The target was the cytochrome C-type biogenesis protein from Citrobacter freundii.

Target sequence: MQGQPLLLSPQVPGDKIVSQAVIRHMLQKAIDRKSFELMAQPIVSTMLVVQPIVSTTGLTRYHEILIRIKMVDGKLIFPDTILPVAREAGLLPALDITVIEQTFRFIQSRQKSDPNSHFSINLTPDSLNKIDFLDNVFTLFRKYSIAPKRIIFEVIESDIIDNANVTDVLRALRKAGSKIAIDDFGSGASSYSRLRTLDADILKN

Starting nanobody sequence: QVQLQESGGGLVQAGGSLRLSCAASGSITDDNIMTWYRQAPGKQREWVATMLTERLLLYASSVEGRFTLSRDNAKNTVYLQMNSLKPEDTAVYYCNLTEGFKHYWGQGTQVTVSS

Computed backbone of the complex, before any changes:
């Protein structure tokens, strides 16, 4: 049976202008409250994964965690607008940790009803370059008792170019039990040799 | 409040070995994450190795195969065995204990590898 269409990016009317100051304020508020309006969407893309026979019977589900800002008029602001503002304001490391923590709370709250789902979380190079990022992520795994194998960490291919520290952090997450996905693979920036040293589990277009 | 003391640094010729120690003032448990960092002159501090558990040890690519973590629970001490040292390993080495989101740092120990 053919699955649903690939979930690459949400379709958004992109012409509306939202002040960077408003976006920065809402990001800081969400970070302070440790609460975003996160959306977990099933992944419909095909991935090459080593799977037990049991997982092919529909027991394993995959979700991508997507950040949104919901305005008072109900309009949604999407990552293409959010991430540049967060980067300029220096908020990306705190944002990424907040998303990870909220995701882990969600997984923990659903452990009985959904013990086998996997969750994909996007990471920025800004976070991966923070000296304490790896330790903070491992602390979150322990705080919420999340098995690392349930988490797929996604990075964009261009973000890992010429950045050995990013590669080392991603490999550490993988060795701890998580999977690594490279998004926008083949966008033209990465050498294949850097991807081999990362030993990525999933390549996405 | 946990205090950390690094020791074991010094001057060694390339190809030599050193063992660094990080002694904690309190008990180290599997809830603690012990990490070694290093900082060479003029460079940013970089990650070297992390002990998540006694059996889950993570290493930066620049040191994997040469450096080995171990722990002595009776002494509340983590060790970094550094073999096949290179001049590029010259740095101040810091240990870090992470408990929750609190980070405790030692004052560092100098390792100098002469060519």
């Amino acid at each position: 049976m053919q699955g649903q269409p690939l979930l690459l990016s949400p379709q958004v009317p992109g012409d509306k202008i939202v002040s960077q100051a408003v976006i920065r304020h809402m990001l800081q508020k969400a970070i302070d409250r440790k609460s975003f309006e996160l959306m977990a969407q099933p992944i419909v893309s095909t991935m090459l994964v080593v799977q037990p026979i049991v997982s092919t019977t529909g027991l394993t589900r995959y979700h991508e965690i997507l950040i949104r800002i919901k305005m008072v008029d109900g309009k949604l602001i999407f990552p293409d607008t959010i991430l540049p503002v967060a980067r300029e304001a220096g908020l990306l490391p705190a944002l990424d940790i907040t998303v990870i923590e909220q995701t882990f709370r969600f997984i923990q709250s659903r452990q009985k009803s959904d013990p086998n789902s996997h969750f994909s979380i996007n990471l920025t190079p800004d976070s991966l370059n923070k000296i304490d990022f790896l330790d903070n992520v491992f602390t979150l795994f322990r705080k919420y008792s999340i098995a690392p194998k349930r988490i797929i960490f996604e990075v964009i291919e261009s973000d890992i170019i010429d950045n050995a520290n990013v590669t080392d952090v991603l490999r550490a997450l993988r060795k701890a039990g998580s999977k690594i996905a490279i998004d926008d693979f083949g966008s033209g920036a990465s050498s294949y040799s850097r991807l081999r040293t990362l030993d990525a589990d999933i390549l996405k277009n | 409040q946990v205090q950390l003391q690094e020791s074991g640094g010094g001057l060694v010729q390339a190809g030599g070995s050193l063992r660094l120690s990080c002694a904690a003032s309190g008990s180290i448990t599997d809830d603690n994450i012990m990490t070694w960092y290093r900082q060479a002159p003029g460079k940013q501090r970089e990650w070297v190795a992390t002990m998540l558990t006694e059996r889950l040890l993570l290493y930066a690519s620049s040191v994997e195969g040469r450096f080995t973590l171990s722990r002595d629970n009776a002494k509340n001490t983590v060790y970094l065995q550094m073999n096949s040292l290179k001049p590029e390993d010259t740095a101040v080495y810091y240990c870090n204990l992470t408990e929750g989101f609190k980070h405790y740092w030692g004052q560092g120990t100098q390792v100098t590898v002469s060519s």

All structures and binding outcomes described here were computational predictions, and none was measured.

The first round tested T98N in the binder's CDR3 (numbered sequentially along the chain), and the predicted binding advantage went to the variant. T98 had only grazed target D135 and T139, whereas the asparagine hydrogen-bonded to both, probably because its amide reached farther. Binder H103 also gained a bond to target D135, while binder T35 and Y37 lost theirs. The change was kept in the parent sequence.

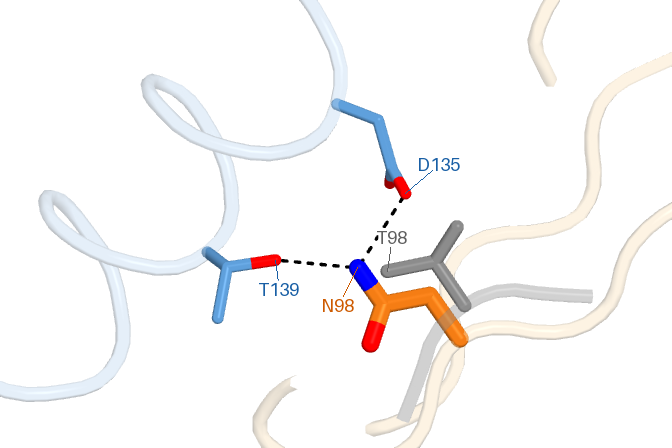
T98N beside target D135 and T139, with the old side chain gray, the new one orange and target residues blue. Throughout, dashed lines are the polar contacts of just the one model drawn; only those that persist from model to model count as bonds in the text.

With E54R in CDR2, the parent sequence was predicted to remain the better binder. Neither side chain made lasting contact with the target. Elsewhere, binder I33, W47 and H103 lost contacts with target R142, A172 and D135, respectively, so the charge reversal may have acted indirectly.

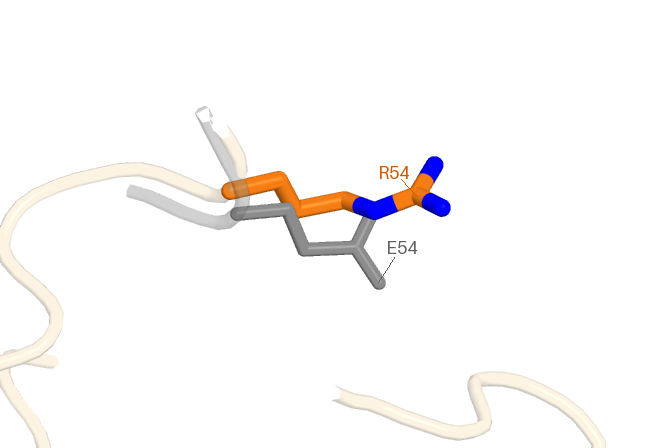
E54R, with no target residue near enough to be drawn.

According to the structural model, L52R decreased binding. This CDR2 leucine had rested against target F138 and hydrogen-bonded through its backbone to target R142. Arginine kept the F138 contact but lost the bond and brought a positive charge close to R142, a plausible source of repulsion.

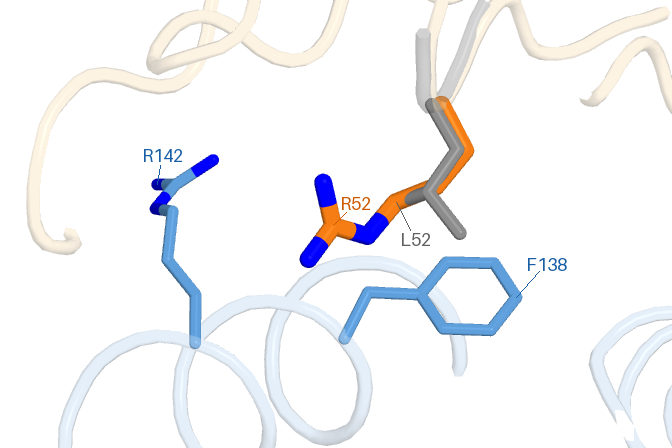
L52R with target F138 and R142.

Following H103F in CDR3, the nanobody was expected to bind more weakly. The histidine had touched and hydrogen-bonded to target D135, but phenylalanine, whose ring has no polar atoms, only skimmed D135 and N136. Binder N98 also lost its hold on D135, and the returning bonds from binder T35 and Y37 apparently did not compensate.

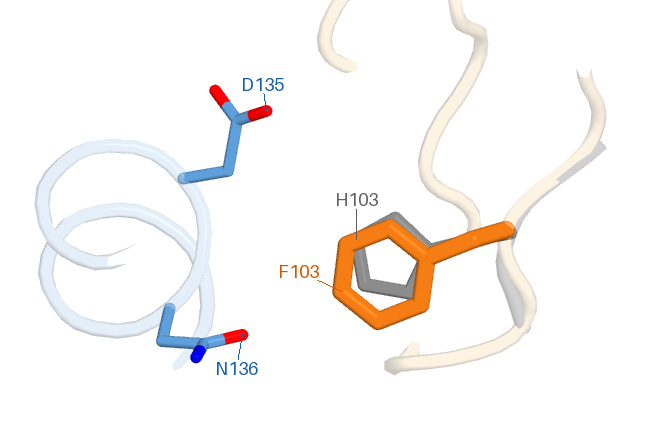
H103F with target D135 and N136.

Between L58Q and the parent sequence, the predicted advantage lay with the parent by a wide margin. L58, in CDR2, had nestled against target F138, A172 and K175. The variant could not be placed reliably on the target, so its contacts were unknown, but a polar amide probably suited this largely hydrophobic patch poorly.

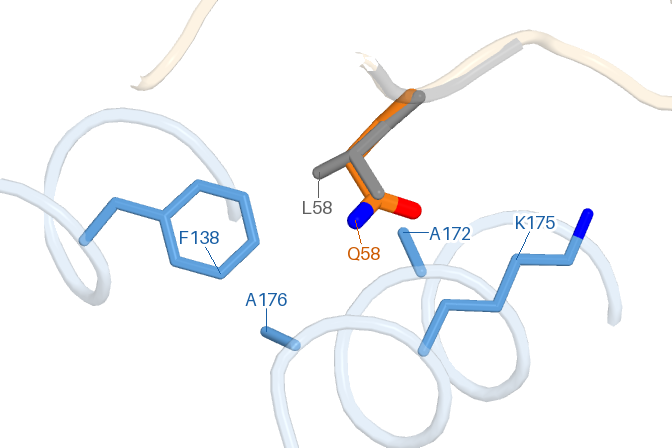
L58Q with target F138, A172, K175 and A176.

D30A, in CDR1, also left the parent sequence as the better predicted binder. The backbone hydrogen bond from this position to target R142 survived, and binder D31 added another, so the contacts did not explain the decline. Removing a negative charge in the neighborhood of an arginine may have mattered.

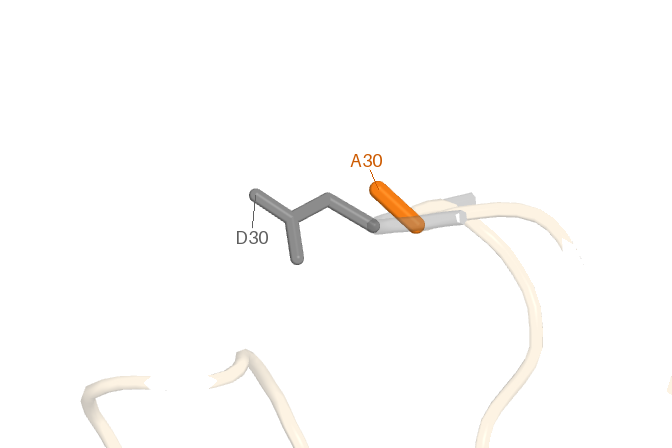
D30A, with no target residue within drawing range.

In the model, H103N decreased binding sharply, and no dependable bound arrangement emerged. Asparagine can form hydrogen bonds, but it may have lacked the reach to replace histidine against target D135. Together with H103F, this suggested that the position needed both the size and the polarity of the histidine ring.

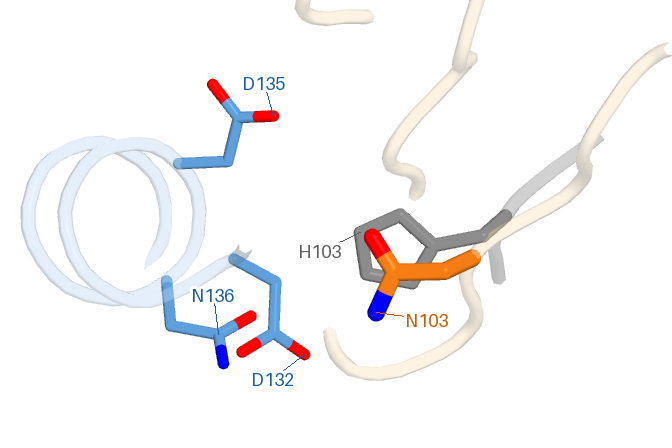
H103N with target D132, D135 and N136.

After N98D, the nanobody was predicted to bind far more weakly, and its placement on the target was uncertain. The asparagine had bonded to target D135 and T139. Aspartate has nearly the same shape, but it replaced a hydrogen-bond donor with a negative charge that D135 would probably repel.

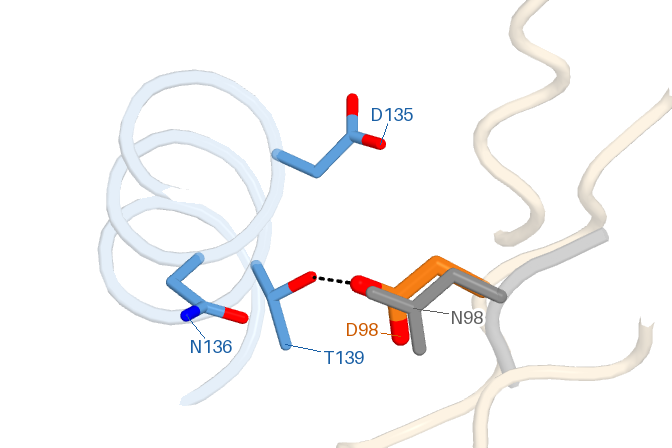
N98D with target D135, N136 and T139.

For I33V in CDR1, the computed comparison favored the parent sequence. Isoleucine had touched both target F138 and R142, while valine, one carbon smaller, reached only F138. Binder N98 also shifted its packing from target D135 to T139. The smaller side chain seemed to fill the space less well.

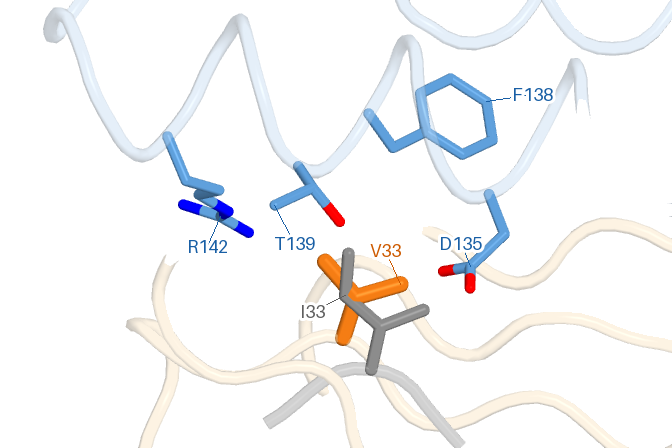
I33V with target D135, F138, T139 and R142.

With L58N, the parent sequence was expected to be much the better binder. As with glutamine, the model found no trustworthy complex. Asparagine is close to leucine in size, which strengthened the inference that target F138, A172 and the aliphatic stretch of K175 needed a nonpolar partner.

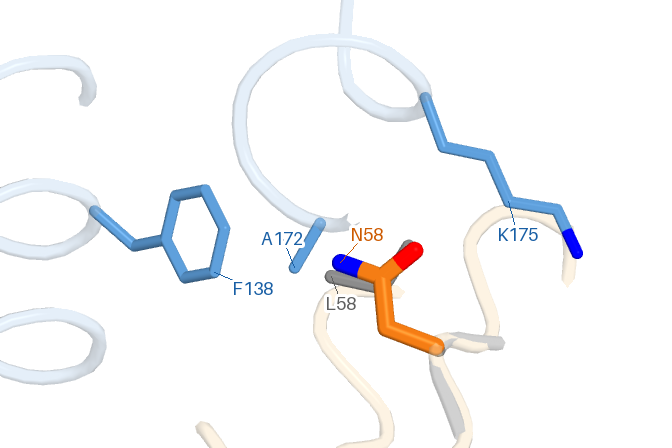
L58N, superimposed on the earlier design's pose, with target F138, A172 and K175.

Modelling indicated that L52W reduced binding. Tryptophan kept leucine's contacts and spread farther, across target F141, R142, P148 and A176. However, binder N98 and H103 lost their hydrogen bonds to target D135, which bonded to binder T35 and Y37 instead. The bulky ring may have shifted the interface, so that more local contact brought no overall gain.

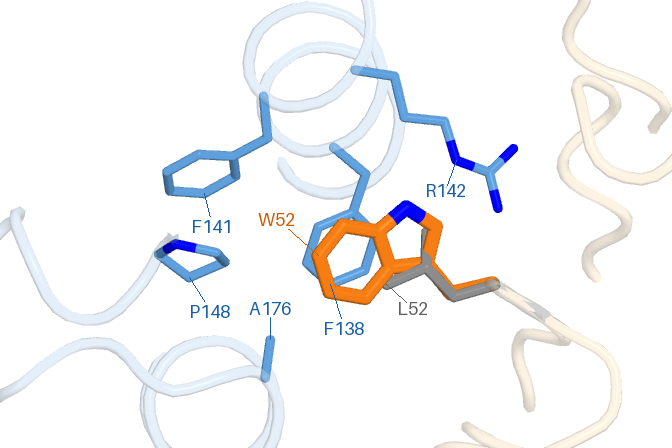
L52W with target F138, F141, R142, P148 and A176.

Following I33Y, predicted binding was weaker. Tyrosine retained the contacts with target F138 and R142 and added hydrogen bonds to target T139 and the backbone of D135. Binder N98 and H103 meanwhile lost their bonds to D135, perhaps crowded out by the ring. With both valine and tyrosine behind it, isoleucine appeared to be a good fit in size.

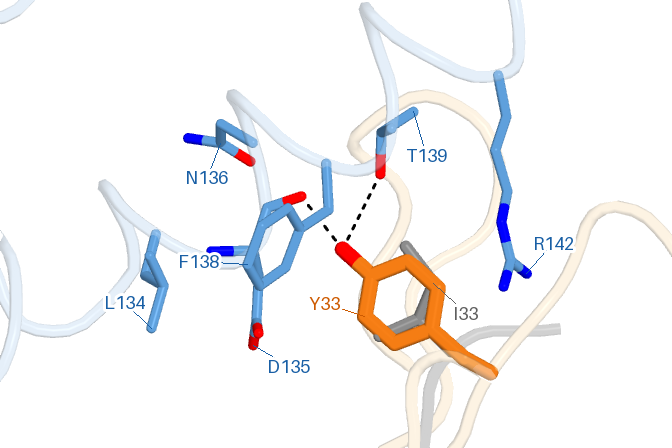
I33Y with target L134, D135, N136, F138, T139 and R142.

Set against L52F, the parent sequence held the predicted advantage. Phenylalanine preserved leucine's contacts and also leaned on target R142, but binder I33 lost its own contact there. All three replacements at position 52 were larger than leucine and cost binder H103 its bond to target D135, suggesting that extra bulk unsettled the fit regardless of charge.

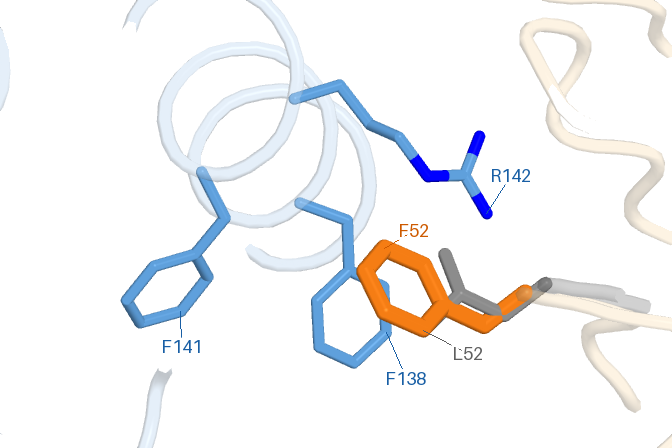
L52F with target F138, F141 and R142.

With E99I in CDR3, the parent sequence was predicted to be outperformed. Neither residue touched the target consistently. Binder T35 and Y37 regained bonds to target D135, binder N98 lost its bond to that side chain, and binder H103 bonded to target N136. Similar shifts had accompanied weaker variants, so they did not explain the gain. Removing a negative charge near an acidic surface, or altering the loop's shape, may have helped. E99I joined T98N in the parent sequence.

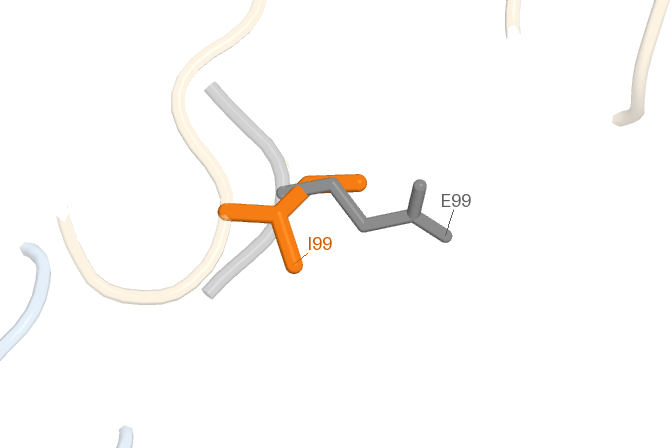
E99I, with no target residue close enough to show.

According to the model, N98D greatly decreased binding in this new parent sequence too. Asparagine had bonded to target N136, T139 and the backbone of D135, and aspartate kept only T139. Binder F101 also came away from target N136 and L140, and binder H103 lost its bond to N136. The result again argued against a carboxylate beside D135.

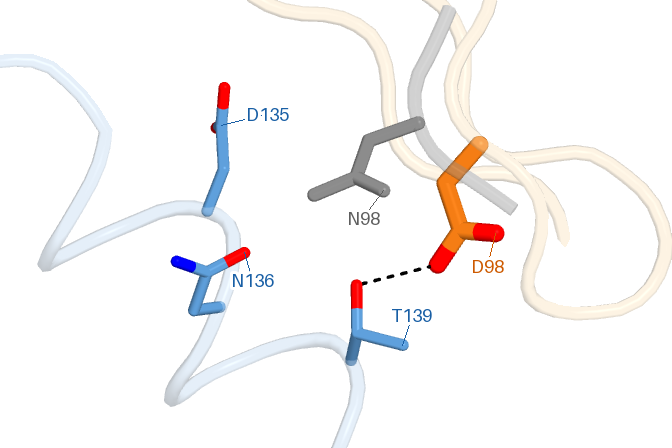
N98D in the E99I background, with target D135, N136 and T139.

Following F101L in CDR3, the nanobody was predicted to bind more strongly. Phenylalanine had lain against target I97, N136 and L140, and leucine gave up I97 but added T139. Binder N98 recovered its bond to the side chain of target D135, and binder T50 met target F138. The smaller hydrophobic residue may have let the loop sit closer to the target helix. This change was carried forward.

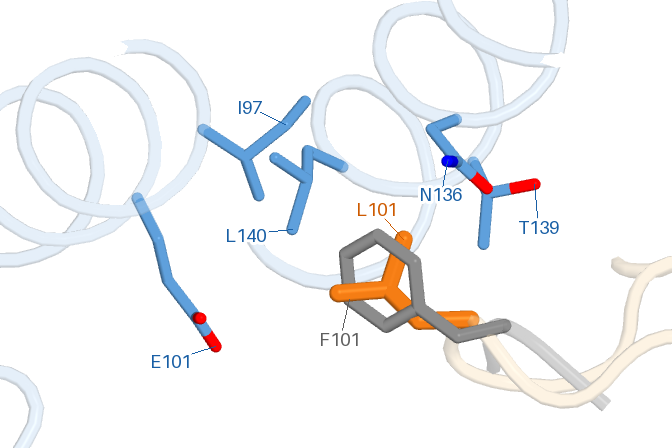
F101L with target I97, E101, N136, T139 and L140.

For the reversion N98T, the predicted advantage went to the parent sequence. Asparagine had hydrogen-bonded to target D135, N136 and T139, while threonine made only glancing contact with D135 and T139. Bonds gained by binder N32 and Y37 did not appear to make up the loss, and N98 was retained.

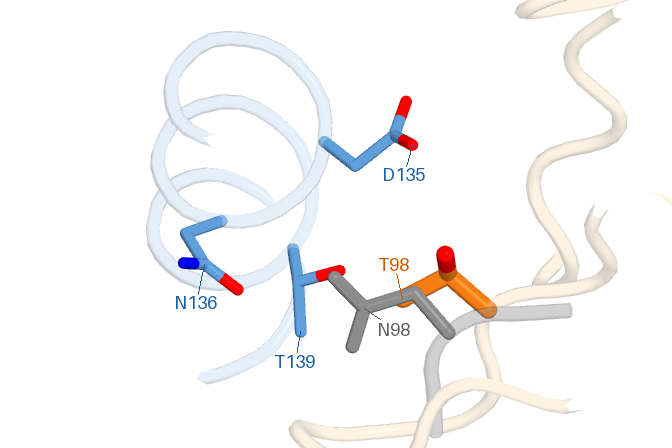
N98T with target D135, N136 and T139.

The best design overall was T98N/E99I/F101L, which had a confidently modelled interface and was predicted to bind far better than the starting nanobody.

Final sequence: QVQLQESGGGLVQAGGSLRLSCAASGSITDDNIMTWYRQAPGKQREWVATMLTERLLLYASSVEGRFTLSRDNAKNTVYLQMNSLKPEDTAVYYCNLNIGLKHYWGQGTQVTVSS

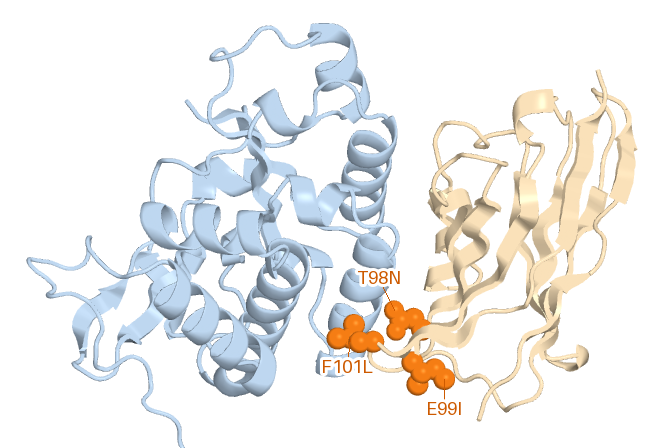
The final complex, with the target pale blue, the binder pale orange and side chains that differ from the start as orange spheres.

Taken together, the predictions favored a binder that met the target's polar cluster of D135, N136 and T139 with uncharged hydrogen-bonding groups, namely asparagine at binder position 98 and histidine at 103. They also favored medium-sized aliphatic side chains on the nonpolar surfaces, with binder I33, L52 and L58 around target F138, and binder L101 against target L140. Binder Y37, W47 and S61 added framework contacts around target I131, L134 and D168, although they were never varied. Even without direct side-chain contacts, isoleucine was preferred to glutamate at binder position 99, and the original D30 and E54 to their replacements.

The predictions weighed most heavily against aspartate at binder position 98, polar amides at 58 and asparagine at 103. They also disfavored threonine at 98, phenylalanine at 103, arginine or aromatic rings at 52, and a smaller or larger residue at 33. On this target, added contacts at one position were not enough to improve predicted binding, and a close match in size and charge seemed to count for more.